Interviewer: The target is the bacterial outer membrane lipoprotein Blc: MEPPLQVVSRVDINKYLGRWYEIARYPNWFQENCYAVTADYKLAEDGYSIEVINRCKDRQLNGEVREAEGIAHIVDSNTNAKLKVSFFWPFFGSYWIINIGENYEYAVVSEPKRQYLWILSREPYMEESKYNKLIKSLANRNFDVSLIRATPQK

The starting minibinder is: MELVKVLFRVDFNGKIYEGEIEPPEPFVEKKGLVPFAEEFLKSLFKGYKVKAFLSRENGKPVLSVKIEK

Folding the sequences together gives this model.
């Protein structure tokens, strides 16, 4: 039995907003054929919901844009690192920030069962030594790193 | 409002994905989970063929979706 997945101790959600580039992920059905993946997070007018726009290019880097809009909510105000994201309302997913750079330059996102994984960066690339450190850390936290696939950005 | 566990299985060009969703019970019973999922997924996967159906395995509902291009 795997130990419970832990999240980062505290996230400043305002620093987390904005655009993230996906550097790598576990394969999943809703991102099949996705290239140049981005996620854009913006605080909603109510001051606490987070508007989510996920985009990718279909089948190739210059493919047609695929876009999904959703809403995220913080469900643990002690850390702000556990969110619930909905793209259409009967489907909800846990969004757990399990690693974050000191200057919010990268983030690693998963959920309680370790079935989904995203490595995110503020730039459409990540320096190789930093990437390798993140992969090693994930292996030590019971993630199957052999499932990780790089996401083409350019 | 009561949530119902629905097993979720996606066949994307022959690649199988599995998971779970927990829609509200009235949504499953009254609003038609299958046509709703088909319409949403067709809008998300424009240009793909999308088919969905509901079945049961071990007493649990299973939403099966086939996506292909």
């Amino acid at each position: 039995m795997e130990p419970p997945l832990q999240v980062v101790s505290r996230v400043d959600i305002n620093k987390y907003l904005g655009r993230w580039y996906e550097i790598a992920r576990y394969p999943n059905w809703f991102q099949e054929n996705c290239y140049a993946v981005t996620a854009d997070y913006k605080l909603a007018e109510d001051g606490y919901s987070i508007e989510v726009i996920n985009r990718c290019k279909d089948r190739q880097l210059n493919g047609e844009v695929r876009e999904a809009e959703g809403i995220a909510h913080i469900v643990d105000s002690n850390t702000n690192a556990k969110l619930k994201v909905s793209f259409f309302w009967p489907f909800f997913g846990s969004y757990w920030i399990i690693n974050i750079g000191e200057n919010y330059e990268y983030a690693v996102v998963s959920e309680p069962k370790r079935q989904y994984l995203w490595i995110l960066s503020r730039e459409p690339y990540m320096e190789e030594s930093k990437y390798n450190k993140l992969i090693k850390s994930l292996a030590n936290r019971n993630f199957d790193v052999s499932l990780i696939r790089a996401t083409p950005q350019k | 409002m009561e949530l119902v566990k629905v097993l979720f299985r996606v066949d994307f060009n022959g690649k199988i994905y599995e998971g779970e969703i927990e829609p509200p019970e009235p949504f499953v019973e009254k609003k038609g989970l299958v046509p709703f999922a088909e319409e949403f997924l067709k809008s998300l996967f424009k240009g793909y063929k999308v088919k969905a159906f509901l079945s049961r395995e071990n007493g649990k509902p299973v939403l099966s979706v086939k996506i292909e291009k």

All structures and outcomes here are model predictions, untested by experiment. What does the binder substitution F12H do in the first trial?

Designer: Predicted affinity decreases. The binder's Phe12, on strand 1, rests against target Glu32. With the smaller, more polar histidine, the binder has no reliable placement, which suggests that the nonpolar ring matters. The starting design remains the baseline, the best so far.

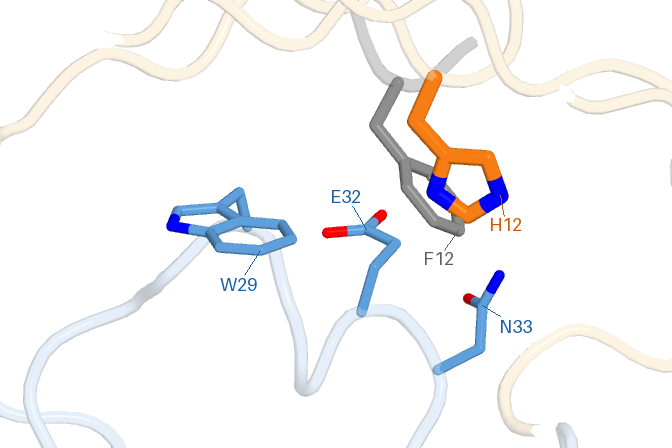
F12H beside target Trp29, Glu32 and Asn33, with the old side chain gray, the new one orange and target residues blue. Here and below, any dashes link polar atoms that lie close in one sampled model; the description keeps to bonds found in a majority of the models.

Interviewer: What about P26E/F36S?

Designer: Computed binding goes up, and both substitutions enter the baseline. Binder position 26, in helix 1, has no persistent target contact before or after. In helix 2, Phe36 lies against target Phe88 and Pro90, whereas serine only grazes Phe88. Binder Phe12 gains contact with target Asn33, and binder Leu44 trades contact with target Ala68 for a backbone hydrogen bond to target Arg66. The binder may settle differently, but neither substitution can be credited alone.

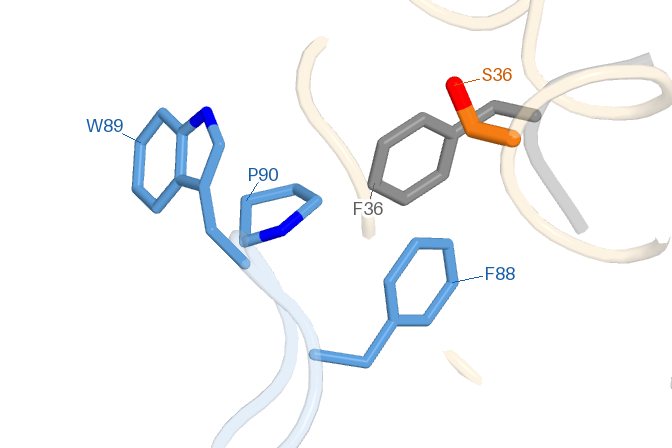
F36S near target Phe88, Trp89 and Pro90.

Interviewer: How does F27S fare?

Designer: Predicted affinity is essentially unchanged, so the baseline keeps Phe27. This helix 1 residue touches target Pro90, and serine touches both Trp89 and Pro90. Elsewhere, binder Ser36 gains a hydrogen bond to the target's Trp89 backbone, while binder Phe45 loses target Trp29. Such shifts may cancel out.

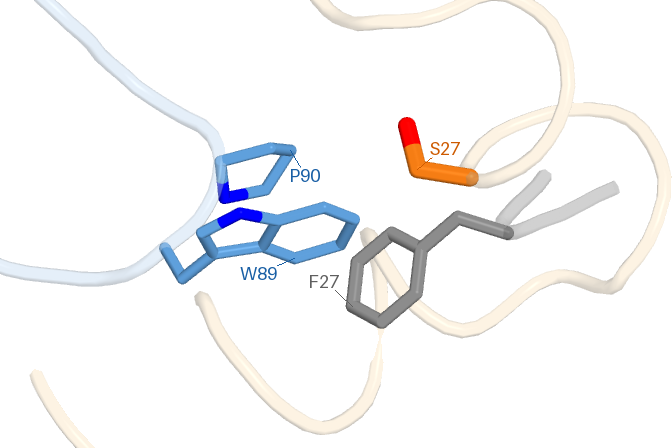
F27S beside target Trp89 and Pro90.

Interviewer: And P24Y/F45V?

Designer: The pair underperforms badly in silico and is dropped. In the baseline's loops, Pro24 meets target Pro90, and Phe45 sits against target Trp29, Phe30 and Arg66. The variant has no dependable bound arrangement. Valine may be too short to span those residues, though the new tyrosine could also be responsible.

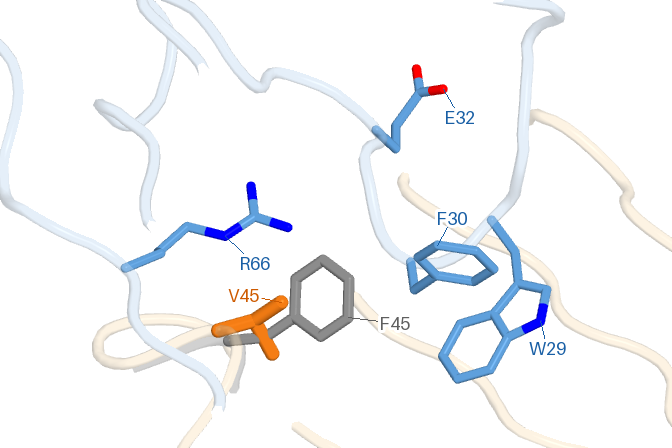
F45V among target Trp29, Phe30, Glu32 and Arg66.

Interviewer: What happens with Y17R?

Designer: Computed binding goes down sharply, so Tyr17 stays. From binder strand 2, it lies against target Asn28, Trp29 and Glu32 and hydrogen-bonds to that glutamate. Arginine could in principle pair with the acid, yet the docking becomes uncertain. The site seems to favor a ring with a polar tip.

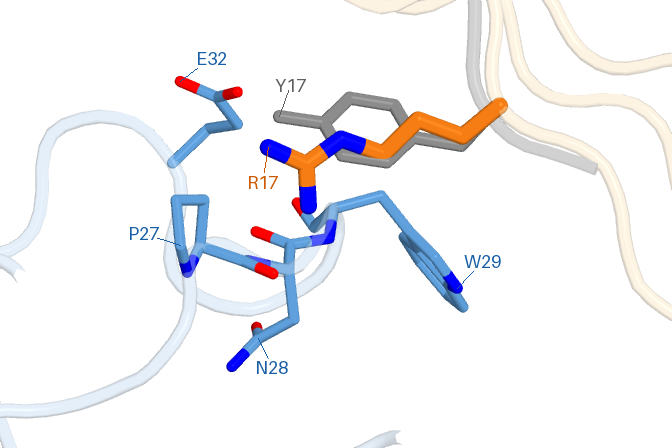
Y17R, overlaid on the earlier design's pose, near target Pro27, Asn28, Trp29 and Glu32.

Interviewer: What does F45D do?

Designer: Predicted affinity decreases steeply, and the baseline stands. Aspartate replaces the ring that meets target Trp29, Phe30 and Arg66, and no convincing complex emerges. Burying a charge beside aromatic rings probably costs more than any attraction to the arginine repays.

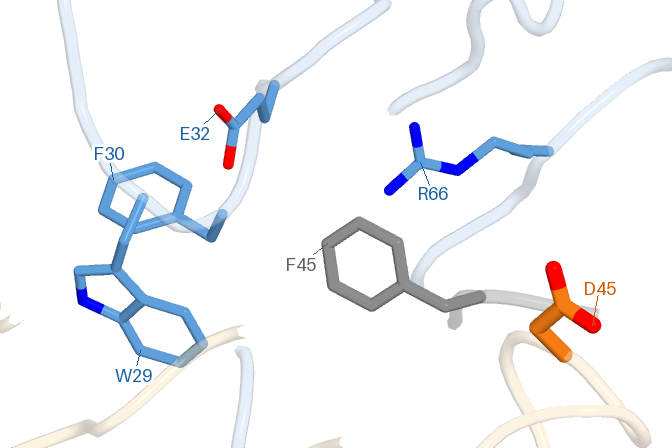
F45D among target Trp29, Phe30, Glu32 and Arg66.

Interviewer: How about L41A?

Designer: It outperforms the baseline in silico and is carried forward. Leu41, on binder helix 2, presses against target Trp29, which alanine hardly reaches. However, binder Phe40 now meets that tryptophan, binder Tyr17 reaches target Pro27, and binder Ser36 hydrogen-bonds to the target's Trp89 backbone. In this setting, a smaller side chain may let its neighbors fit more closely.

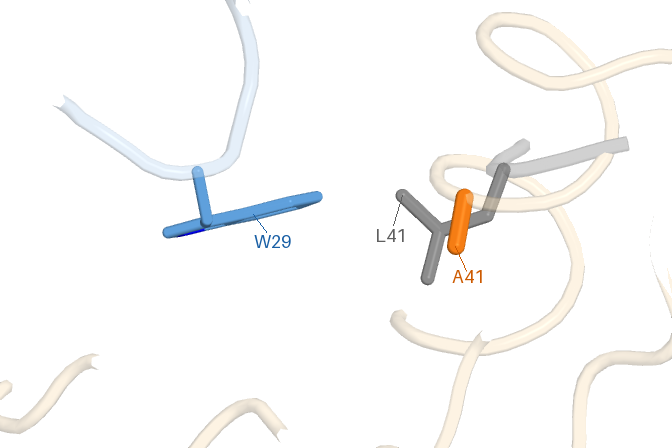
L41A beside target Trp29.

Interviewer: And the K69Y trial?

Designer: Computed binding goes down a long way, so the binder keeps Lys69. This terminal lysine lies near target Arg59, another positive charge. Removing that repulsion might seem helpful, but with tyrosine the binder cannot be placed with confidence. The contacts don't explain this result.

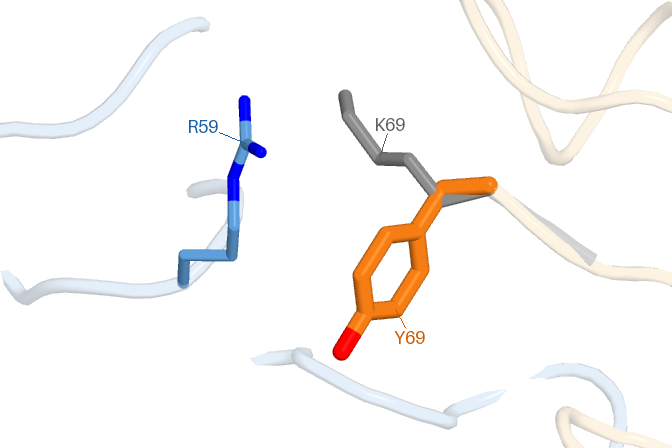
K69Y, overlaid on the earlier design's pose, near target Arg59.

Interviewer: What happens with A37F?

Designer: Predicted affinity increases, making this the baseline. Ala37, on binder helix 2, only brushes target Phe88, while phenylalanine nestles against both Phe88 and Trp29. The added aromatic contact plausibly outweighs the loss of binder Ser36's hydrogen bond to target Trp89.

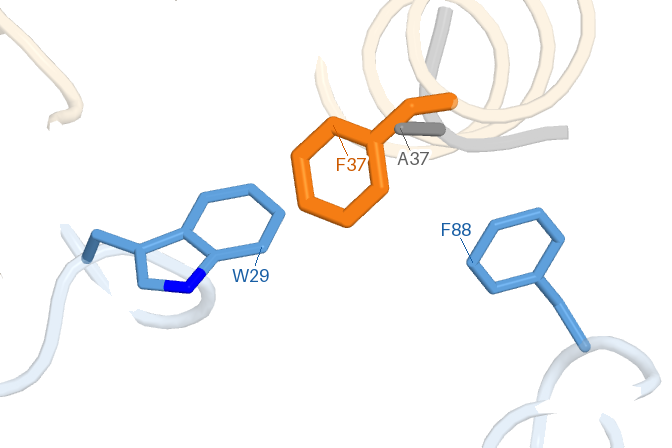
A37F with target Trp29 and Phe88.

Interviewer: What does F8Q do?

Designer: Computed binding holds about level, and Phe8 is retained. Its ring, on binder strand 1, leans on target Trp29, whereas glutamine hydrogen-bonds to that residue. One interaction apparently compensates for the other.

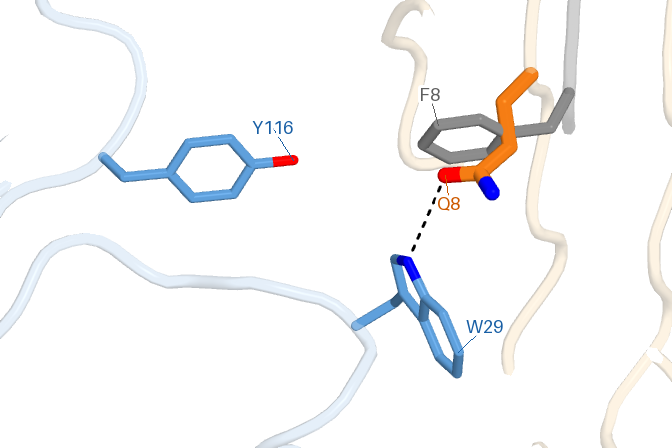
F8Q near target Trp29 and Tyr116.

Interviewer: How does F12R/F27Y fare?

Designer: It underperforms by a wide margin in silico, and neither substitution is kept. Binder Phe12 contacts target Glu32 and Asn33, and binder Phe27 contacts target Trp89, Pro90 and Phe91. The variant's position on the target is unresolved. The earlier histidine result casts suspicion on losing Phe12, but this trial cannot separate the two.

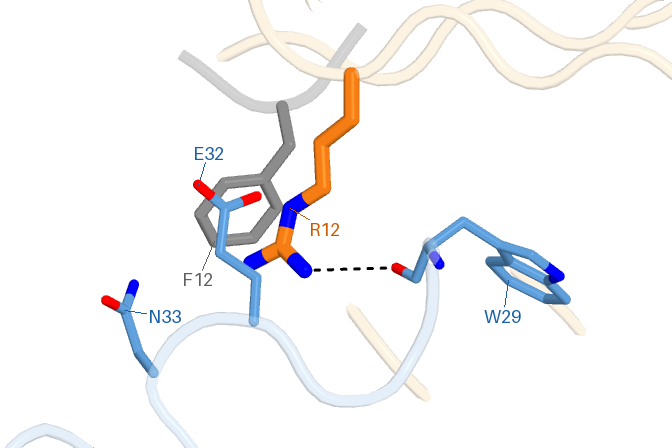
F12R beside target Trp29, Glu32 and Asn33.

Interviewer: And F8Y/Y17I?

Designer: Predicted affinity decreases greatly, leaving the baseline as it is. Binder Tyr8 preserves the contact with target Trp29. Binder Ile17 still touches target Trp29 and Glu32, but lacks tyrosine's contacts with Pro27 and Asn28 and its hydrogen bond to Glu32. Those losses are a plausible cause, though the substitution isn't isolated.

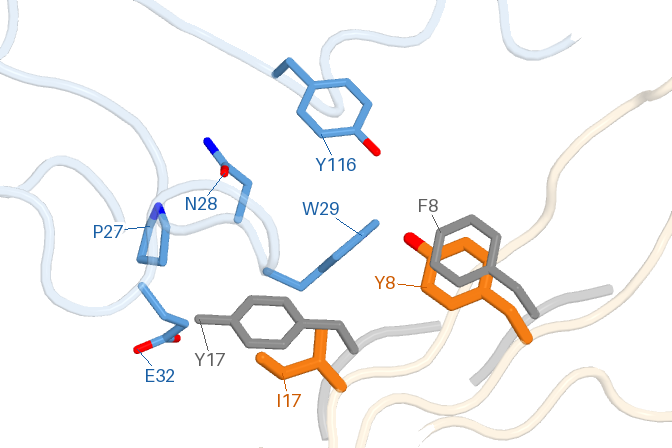
Y17I and F8Y with target Pro27, Asn28, Trp29, Glu32 and Tyr116.

Interviewer: What about A41L?

Designer: Computed binding goes up, so leucine returns to the baseline. It restores close contact with target Trp29, which alanine only skims. Binder Phe37 gains target Phe91, and binder Lys69 forms a salt bridge with target Asp58. Some contacts disappear, including a salt bridge from binder Glu20 to target Lys113. The opposite substitution is favored before Phe37 arrives, so the preferred size at binder position 41 seems to depend on this neighbor, one helical turn away.

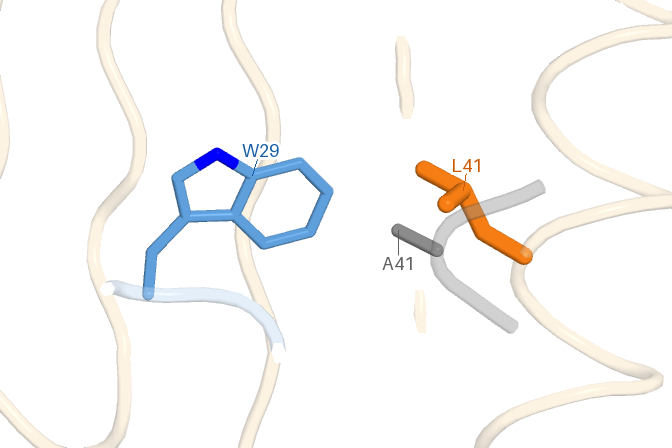
A41L beside target Trp29.

Interviewer: What happens with L44K?

Designer: The variant heavily underperforms in silico and is set aside. Leu44, on binder helix 2, covers target Ala68, and with lysine there is no well-defined complex. A charged side chain probably suits that small nonpolar patch poorly.

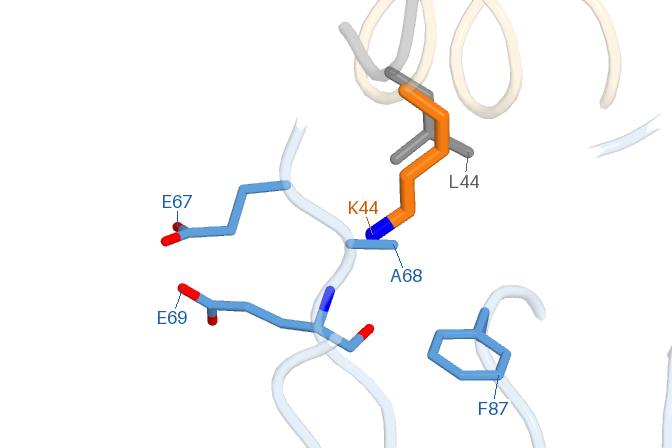
L44K, overlaid on the earlier design's pose, near target Glu67, Ala68, Glu69 and Phe87.

Interviewer: How about F12E/S36A?

Designer: There is a large decrease in predicted affinity, so both are discarded. Binder Phe12 rests on target Glu32, and binder Ser36 lightly touches target Phe88. The variant has no trustworthy docking. The new glutamate may repel the target's, although a contribution from alanine cannot be excluded.

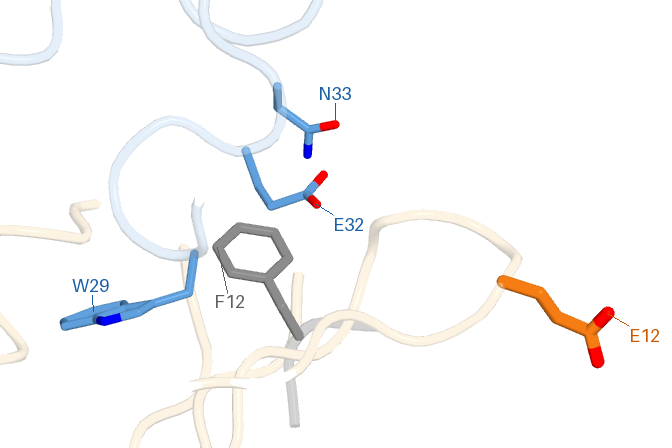
F12E, overlaid on the earlier design's pose, near target Trp29, Glu32 and Asn33.

Interviewer: What does Y17R/K69R do?

Designer: Computed binding goes down drastically, and the baseline stays. Binder Tyr17 engages target Asn28, Trp29 and Glu32, while binder Lys69 pairs with target Asp58 and lies against Arg59. With both arginines, the placement is unreliable. Y17R alone has a similar effect on an earlier baseline, so it may suffice here, and the effect of K69R is unknown.

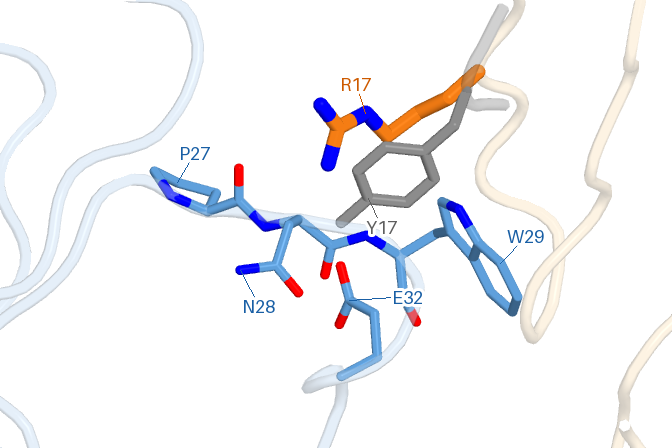
Y17R, overlaid on the earlier design's pose, beside target Pro27, Asn28, Trp29 and Glu32.

Interviewer: Which design ranks highest overall?

Designer: The one carrying P26E/F36S/A37F, with its original Leu41. It far outperforms the start in silico, and its interface is confidently predicted. Its sequence is: MELVKVLFRVDFNGKIYEGEIEPPEEFVEKKGLVPSFEEFLKSLFKGYKVKAFLSRENGKPVLSVKIEK

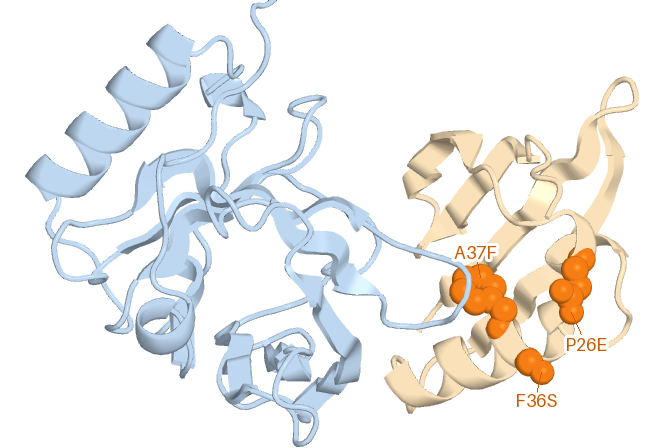
The whole final complex, with the target pale blue, the binder pale orange and side chains that differ from the start as orange spheres.

Interviewer: What does this target want from a binder?

Designer: The predictions favor nonpolar cover for its aromatic loops. Binder Phe8, Val10, Tyr17, Leu41, Phe45 and Ile67 surround target Trp29. Binder Ile21, Pro24, Phe27, Phe37 and Phe40 meet the target loop from Phe87 to Phe91, and binder Leu44 covers target Ala68. Polar contacts complete the interface: binder Lys15 and Tyr17 with target Glu32, binder Tyr48 with target Asn33 and Asp58, and binder Lys69 with that same aspartate.

On the binder, the predictions favor phenylalanine at 12, 37 and 45, tyrosine at 17, leucine at 44 and lysine at 69. Ser36 is favored together with Glu26, and Leu41 once Phe37 is present. Positions 8 and 27 tolerate glutamine and serine, respectively. The predictions argue against charged replacements at 17, 44 and 45, and probably at 12, even where an opposite charge lies nearby on the target.